# Tuning a nanobody against a DUF2794 protein

The starting design is a nanobody whose three CDR loops and part of its framework rest on the helical surface and neighbouring strands of its target, a DUF2794 domain-containing protein from Alphaproteobacteria.

Target: MAENTHRITPPEPRIAFHKTELQPILDVYGRLVMAGKARDYAIGMHKDVAIFAIFRRHAENPTWRIEKQPHLANMQGQYVVYGQAGQVLRRGRELAQVLRVFDRSRFRVIE

Starting nanobody: EVQLVESGGGLVQPGGSLRLSCTTSTSVSSFLMVGWYRQAPGKQRELVASILMNGNKIYADSMKGRFTISRDNARNTVFLEMNNLTTEDTAVYYCNAHKLARSGGIEQYWGQGTQVTVSS

Modelled complex:
Amino acid sequence: MAENTHRITPPEPRIAFHKTELQPILDVYGRLVMAGKARDYAIGMHKDVAIFAIFRRHAENPTWRIEKQPHLANMQGQYVVYGQAGQVLRRGRELAQVLRVFDRSRFRVIE
Amino acid sequence: EVQLVESGGGLVQPGGSLRLSCTTSTSVSSFLMVGWYRQAPGKQRELVASILMNGNKIYADSMKGRFTISRDNARNTVFLEMNNLTTEDTAVYYCNAHKLARSGGIEQYWGQGTQVTVSS
């Protein structure tokens, strides 16, 4: 990596969730907390992905990760939910549809 | 710096009502989520109710119908109206808010808490 001693190198762009994406995600998170299935979350912003990780306090790894992967937007879809073992629970182009993996009936079966 | 100040706690008889207030030092409408948690002695802190920026409200099932969360943007205040209180509602009640940072991360803020005591 070349160093520029007379300039500040601008930070690399990072993928983040927009406010309009975070609203339904936080709605899901709040409902999981109310159900006793989550207690905390962490958010990550990386070069190629934004991550919303949901934790049940008993595990070191997240119970769920909700990710935005923009490079897949025109292919299999940019939104994905991973389970605790890293398995894809749902992927798609529309966040609202992907988040339906947390619907009460489906959520209850997975629990 | 964001500050959350709770008020409205106190002693009340069973069946009584209280209204808690959480006043924010910045625009209350700018938070992604503002909510109320409570913690009784010997218990873990639990979420009671929350209101999202878009106005959606979330209540714990046991509080649904007894508790009402609302937001007054002009006063930078979120209220929790608590009705038909029982001794099981005795706890310290905390305001919690989530704010989107310029970096794209989320910052959480907590108030110092207000005591609610329900006893005859």
């Amino acid at each position: 990596m070349a160093e520029n001693t007379h300039r500040i190198t601008p930070p690399e762009p990072r993928i983040a969730f927009h406010k309009t994406e975070l609203q339904p995600i936080l709605d899901v998170y709040g409902r999981l907390v109310m159900a006793g299935k989550a207690r905390d979350y962490a958010i990550g912003m990386h070069k190629d992905v934004a991550i919303f990780a949901i934790f049940r306090r008993h595990a070191e790894n997240p119970t769920w990760r909700i990710e935005k992967q923009p490079h897949l937007a025109n292919m299999q879809g940019q939104y994905v939910v991973y389970g605790q073992a890293g398995q894809v629970l749902r992927r798609g182009r529309e966040l609202a549809q992907v988040l339906r993996v947390f619907d009460r009936s489906r959520f209850r079966v997975i629990e | 710096e964001v500050q959350l100040v709770e008020s409205g706690g106190g002693l009340v008889q069973p069946g009584g009502s209280l209204r808690l207030s959480c006043t924010t030092s910045t625009s209350v409408s700018s938070f992604l989520m503002v909510g109320w948690y409570r913690q009784a002695p010997g218990k873990q802190r639990e979420l009671v109710a929350s209101i999202l920026m878009n106005g959606n409200k979330i209540y714990a099932d046991s509080m649904k119908g007894r508790f009402t969360i609302s937001r007054d943007n002009a006063r930078n205040t979120v209220f929790l109206e608590m009705n038909n209180l029982t001794t099981e509602d005795t706890a310290v009640y905390y305001c919690n808010a989530h704010k989107l940072a310029r970096s794209g991360g989320i910052e959480q803020y907590w108030g110092q808490g207000t005591q609610v005591t329900v006893s005859s």

All structures and binding outcomes here are computed predictions, not experimental measurements. Numbering is sequential along each chain and follows no antibody scheme.

In CDR1 and CDR2, Leu32 and Leu52 lie against the target's helical Leu26. In CDR3, His98 hydrogen-bonds to target Tyr41, while Ile106 covers target Leu22, Tyr41 and Ile43. Mutated residues always belong to the nanobody.

## 1. M33I and G105Y

Q: Met33 grazes target Leu26, and Gly105 grazes target Met45. What do isoleucine and tyrosine do here?

A: The variant comes out far behind in the prediction and is dropped. It has no reliable placement, so contacts cannot explain the loss.

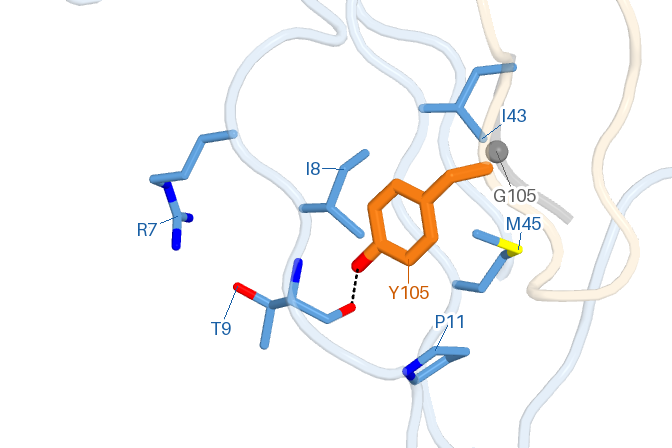
G105Y near target Pro11, Ile43 and Met45, with the old side chain gray, the new one orange and target residues blue. The close-ups each come from a single predicted structure, whose polar contacts are dashed; the discussion ignores those that don't recur across predictions.

## 2. M33I, N56A and I58V

Q: Met33 and Asn56 brush target Leu26 and Asp27, while Ile58 rests on target Gly30, Arg31 and Met34. How does this trio of mutations fare?

A: Predicted affinity decreases sharply, and the baseline stays. The pose is uncertain, though trimming Ile58 may remove useful contact with the helix.

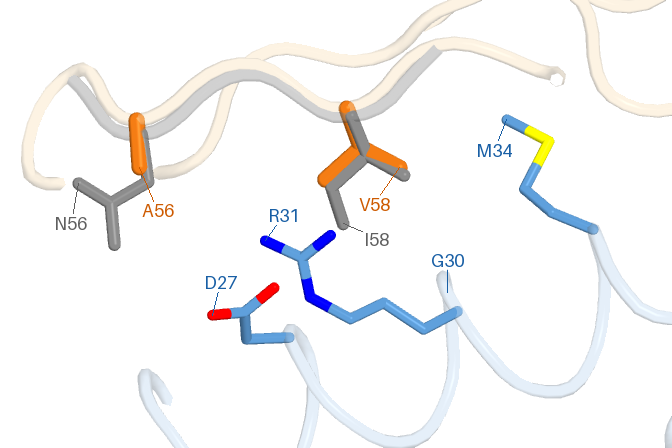
I58V and N56A overlaid on the baseline pose, beside target Asp27, Gly30, Arg31 and Met34.

## 3. G104R and Q108R

Q: In CDR3, Gly104 skims target Ala16, Ile43 and Met45, and Gln108 just reaches target Tyr41. What do two arginines change?

A: The pair is predicted to be beneficial and becomes the baseline. Arg108 forms a salt bridge with target Asp40 and a hydrogen bond to the Tyr41 backbone, whereas Arg104 only grazes Met45. The pose shifts, bringing nanobody Met33 onto target Tyr29 and breaking a framework hydrogen bond to target Arg39. Charge pairing is a plausible source of the gain, but neither mutation is tested alone.

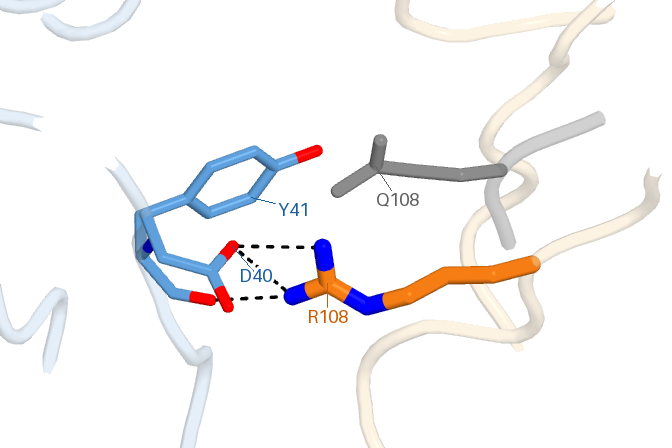
Q108R beside target Asp40 and Tyr41.

## 4. L52Y and R108Y

Q: Leu52 sits on target Leu26, and Arg108 holds target Asp40 and Tyr41. What if both become tyrosine?

A: This is expected to be a much weaker binder and is set aside. No dependable pose emerges. Tyrosine cannot keep the salt bridge, and at 52 it may crowd the helix.

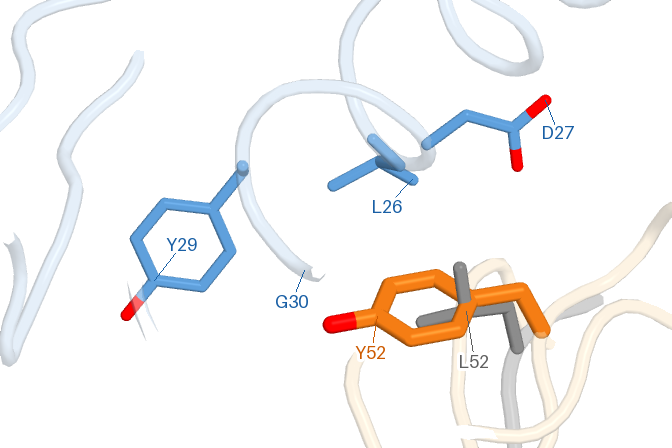
L52Y beside target Leu26, Asp27, Tyr29 and Gly30.

## 5. M33T, M53L, N56W and S103Q

Q: Met33 contacts target Tyr29 and Tyr41, Met53 meets target Gln23, Asn56 hydrogen-bonds to target Asp27, and Ser103 brushes target Arg14. What follows from replacing all four?

A: Predicted affinity decreases steeply, so the baseline holds. The placement is unresolved; lost nonpolar contact at 33 or added bulk at 56 could contribute.

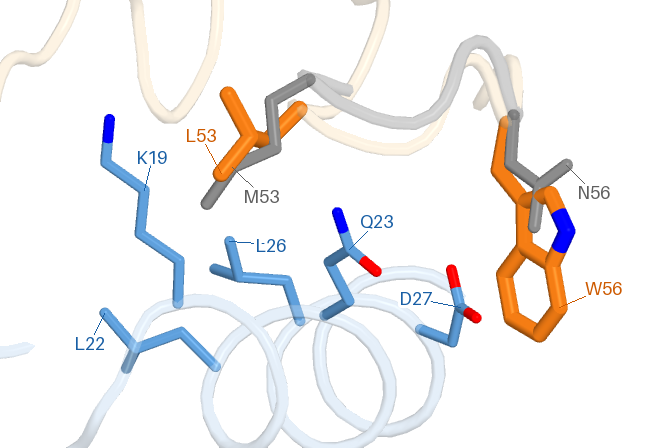
N56W and M53L overlaid on the baseline pose, near target Gln23, Leu26 and Asp27.

## 6. L32M and Y59W

Q: Leu32 leans on target Leu26, and CDR2's Tyr59 skims target Met34. How do methionine and tryptophan compare?

A: They are predicted to be about neutral and are not kept. Met32 reaches target Leu22 as well as Leu26, and Trp59 settles on Met34, but nanobody Leu100 leaves target Ile43. These changes may cancel.

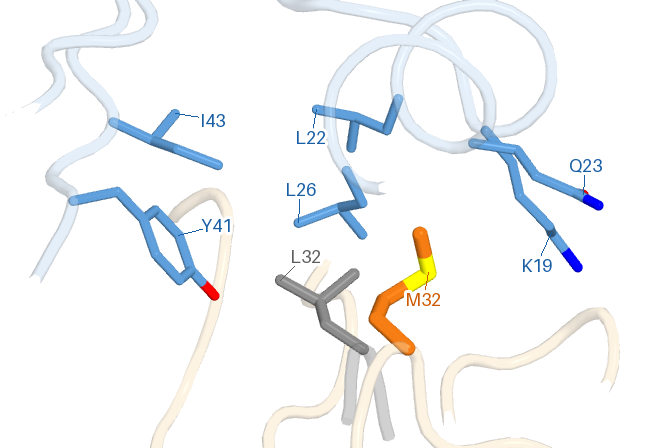
L32M near target Leu22, Leu26, Tyr41 and Ile43.

## 7. K57P and A101D

Q: Lys57 in CDR2 and Ala101 in CDR3 lightly touch target Met34 and Met45, respectively. What do proline and aspartate bring?

A: The variant comes out ahead in the prediction and is the new baseline. Both contacts remain marginal and do not explain the gain. Loop stiffening or the shift in charge might matter.

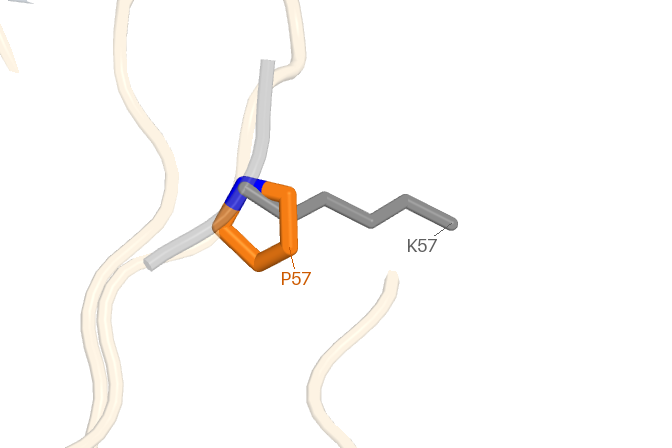
K57P, with no target residue near enough to draw.

## 8. M33I, M53F, R104G and I106N

Q: Met33 contacts target Tyr29 and Tyr41, and Met53 spans target Lys19, Leu22, Gln23 and Leu26. Arg104 lies near the like-charged target Arg7, and Ile106 covers target Tyr41 and Ile43. What is the combined effect?

A: Predicted affinity increases, and all four mutations carry forward. Ile33 bridges target Leu26 and Tyr41, Phe53 lies on Gln23 and Leu26, and Asn106 hydrogen-bonds to the Ile43 backbone while touching Met45. Framework Tyr37 gains a hydrogen bond to target Asp40, although CDR2 loses two to target Asp27.

Bonding to the strand and relief of charge repulsion may both help. M33I also appears in two rejected variants, a reminder that a group's outcome says little about any one member.

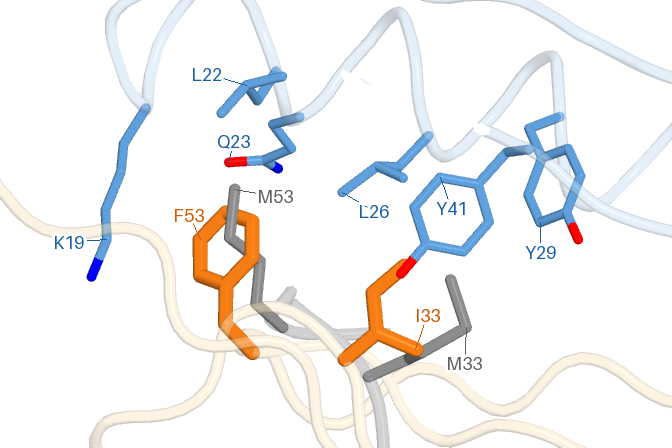
M53F and M33I near target Gln23, Leu26, Tyr29 and Tyr41.

## 9. F53L and G105A

Q: Phe53 lies against target Gln23 and Leu26, and Gly105 skims target Met45. How do leucine and alanine perform?

A: The pair is predicted to be deleterious and is discarded. Leu53 contacts target Lys19 instead, while Ala105 stays peripheral. Losing the ring's cover over Leu26 is a likely cost, even though nanobody Ile58 gains contact with target Met34.

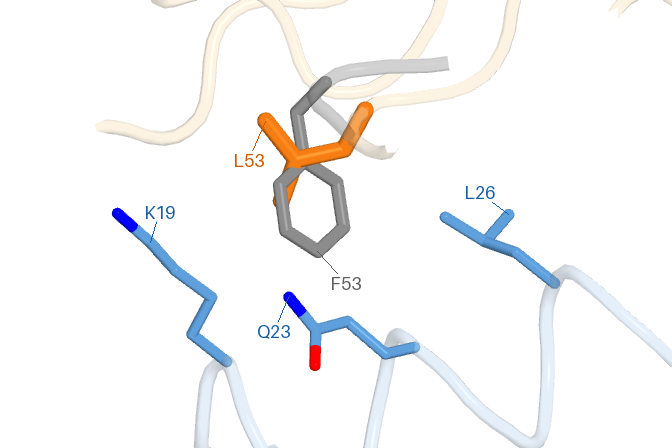
F53L beside target Lys19, Gln23 and Leu26.

## 10. L32G and F53Y

Q: Leu32 contacts target Leu22 and Leu26, and Phe53 contacts target Gln23 and Leu26. What happens with glycine and tyrosine?

A: The prediction puts this variant far behind, leaving the baseline unchanged. The nanobody docks differently: Tyr53 meets target Ala16, Leu22, Ile43 and Met45 and hydrogen-bonds to the Phe17 backbone, while Gly32 hardly touches the target. These new contacts apparently cannot replace the hydrophobic grip on Leu26.

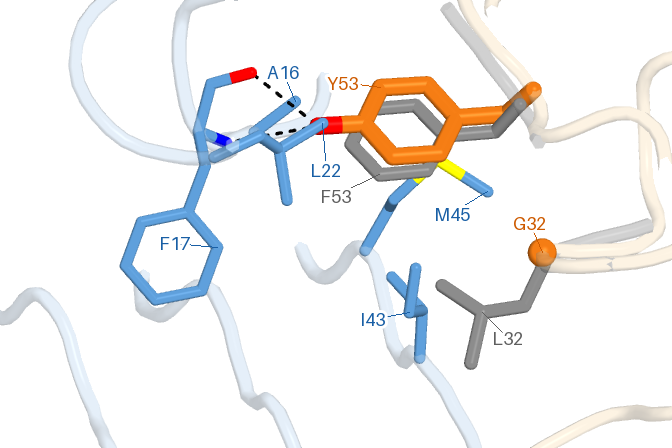
F53Y and L32G near target Ala16, Phe17, Leu22, Ile43 and Met45, with the baseline overlaid on the variant's pose.

## 11. L52T, L100F, G104D and R108E

Q: Leu52 touches target Leu26, Leu100 covers target Ile43 and Met45, Gly104 grazes that methionine, and Arg108 pairs with target Asp40. Where do these four mutations lead?

A: A much weaker binder is expected, and none is retained. There is no trustworthy pose, but glutamate at 108 would plausibly turn attraction to Asp40 into repulsion.

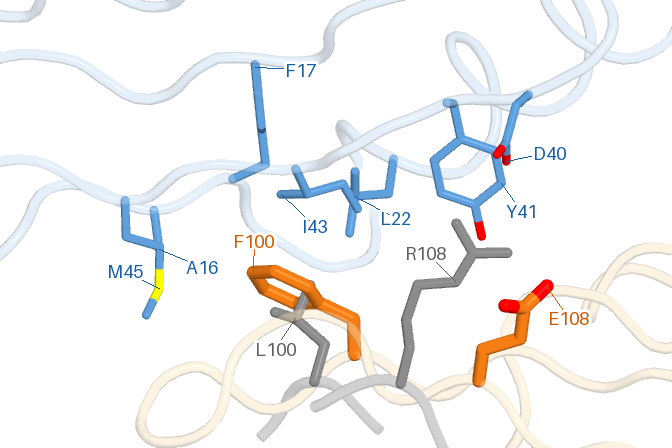
L100F and R108E near target Asp40, Tyr41, Ile43 and Met45.

## 12. L32V, G104L and G105I

Q: Leu32 rests on target Leu22 and Leu26, and both glycines brush target Met45. What do three branched replacements do?

A: Predicted affinity is essentially unchanged, and the baseline stays. Val32 only just reaches the two leucines, Leu104 finds target Pro11, and Ile105 remains marginal. The added contact may offset the loosened ones.

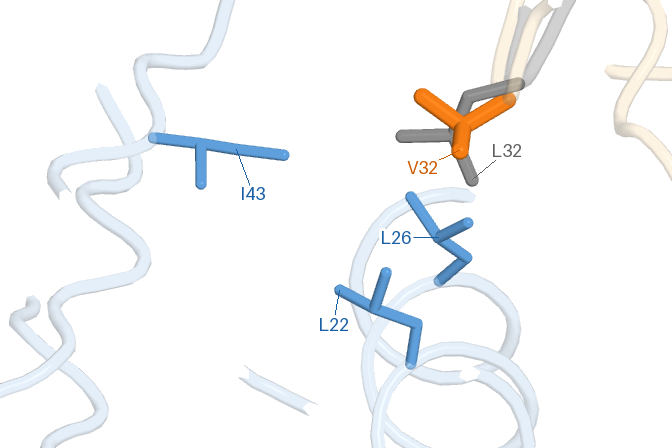
L32V beside target Leu22, Leu26 and Ile43.

## 13. L32P and N54H

Q: Leu32 sits against target Leu22 and Leu26, and CDR2's Asn54 skims target Gln23. How do proline and histidine fare?

A: They are predicted to be strongly deleterious and are dropped. The placement is uncertain; proline may distort CDR1 while giving up leucine's reach.

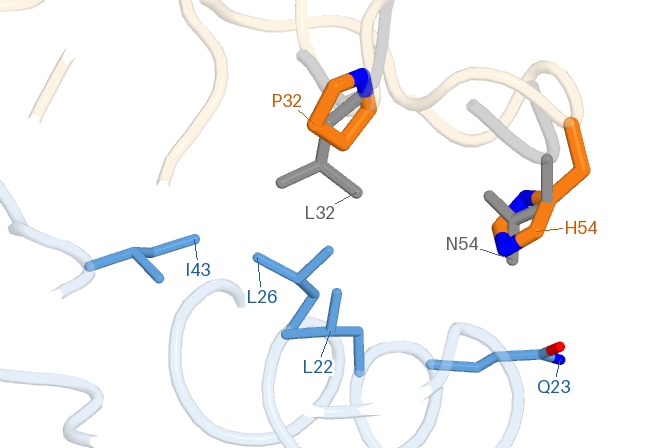
L32P and N54H overlaid on the baseline pose, near target Leu22, Gln23 and Leu26.

## 14. I33W, N54W and G104S

Q: Ile33 contacts target Leu26 and Tyr41, while Asn54 and Gly104 graze target Gln23 and Met45. What about two tryptophans and a serine?

A: The variant falls far behind in the prediction and is not adopted. No clear pose results, perhaps because tryptophan overfills the space at 33.

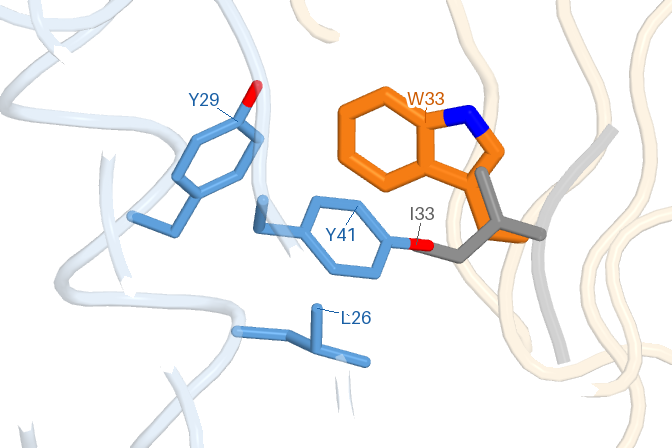
I33W beside target Leu26, Tyr29 and Tyr41.

## 15. L52N, F53G, G104K and N106D

Q: Leu52 and Phe53 share target Leu26, Gly104 brushes target Met45, and Asn106 bonds to the backbone of target Ile43. What does this set change?

A: Predicted affinity decreases greatly, and the baseline stands. Asn52 scarcely touches the helix, Gly53 has no lasting contact, and Lys104 grazes target Arg14. Asp106 touches Ile43 without the hydrogen bond. Stripping hydrophobic cover from Leu26 probably hurts, as may losing asparagine's hydrogen-bond donor.

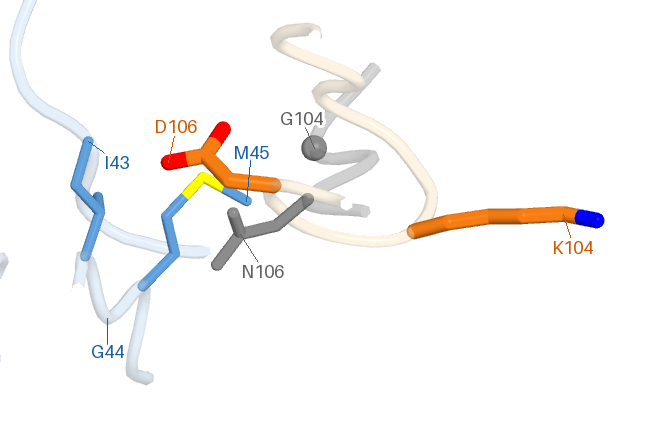
N106D and G104K near target Ile43, Gly44 and Met45.

## 16. L52I, L100I and G105M

Q: Leu52 contacts target Leu26, Leu100 contacts target Ile43 and Met45, and Gly105 skims that methionine. How do two isoleucines and a methionine compare?

A: This is expected to be a stronger binder and becomes the baseline. All three keep the same partners, so contacts leave the gain unexplained. Isoleucine's branching may fit these surfaces more snugly.

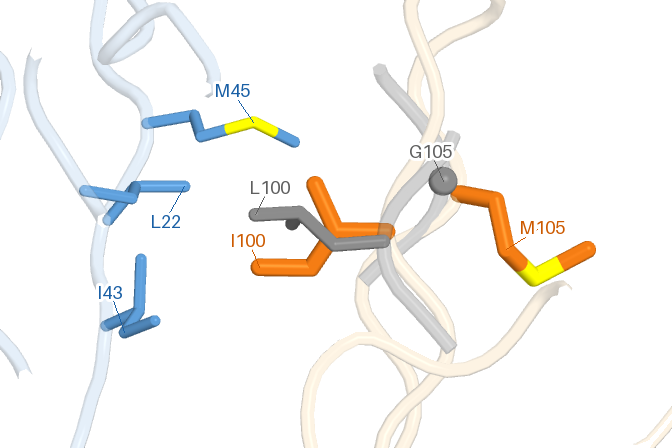
L100I and G105M near target Leu22, Ile43 and Met45.

## The resulting design

Variant 16 is the best overall, far ahead of the start in the prediction and with a confidently modelled interface. It carries M33I, L52I, M53F, K57P, L100I, A101D, G105M, I106N and Q108R.

Final nanobody: EVQLVESGGGLVQPGGSLRLSCTTSTSVSSFLIVGWYRQAPGKQRELVASIIFNGNPIYADSMKGRFTISRDNARNTVFLEMNNLTTEDTAVYYCNAHKIDRSGMNERYWGQGTQVTVSS

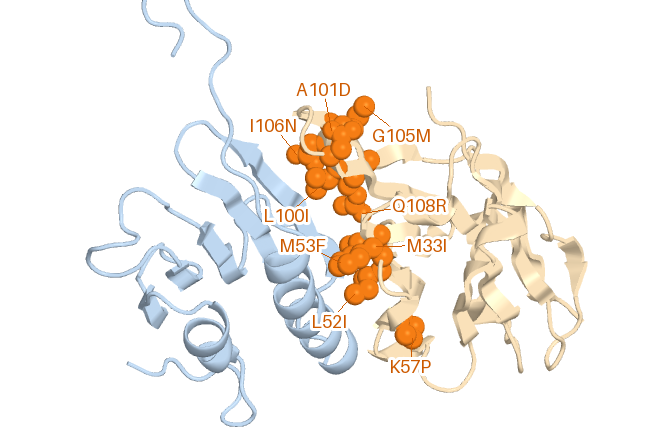
The final complex, with the target pale blue, the nanobody pale orange and side chains that differ from the start as orange spheres.

## What this target wants

On the helix, the predictions favor hydrophobic cover around target Leu26, supplied by nanobody Leu32, Ile33, leucine or isoleucine at 52, and Phe53. Nanobody Leu47 and Ile58 extend this cover to target Val33.

Along the strand, they favor mixed chemistry: Arg108 paired with target Asp40, His98 hydrogen-bonded to target Tyr41, Asn106 bonded to the backbone of target Ile43, and an aliphatic residue at 100 over target Ile43 and Met45. Nanobody positions 104 and 105 are peripheral and accept several side chains.

The predictions disfavor variants with glycine or proline at 32, tryptophan or threonine at 33, polar or aromatic residues at 52, or replacements for Phe53 or Arg108. Because every variant combines mutations, these preferences remain inferences.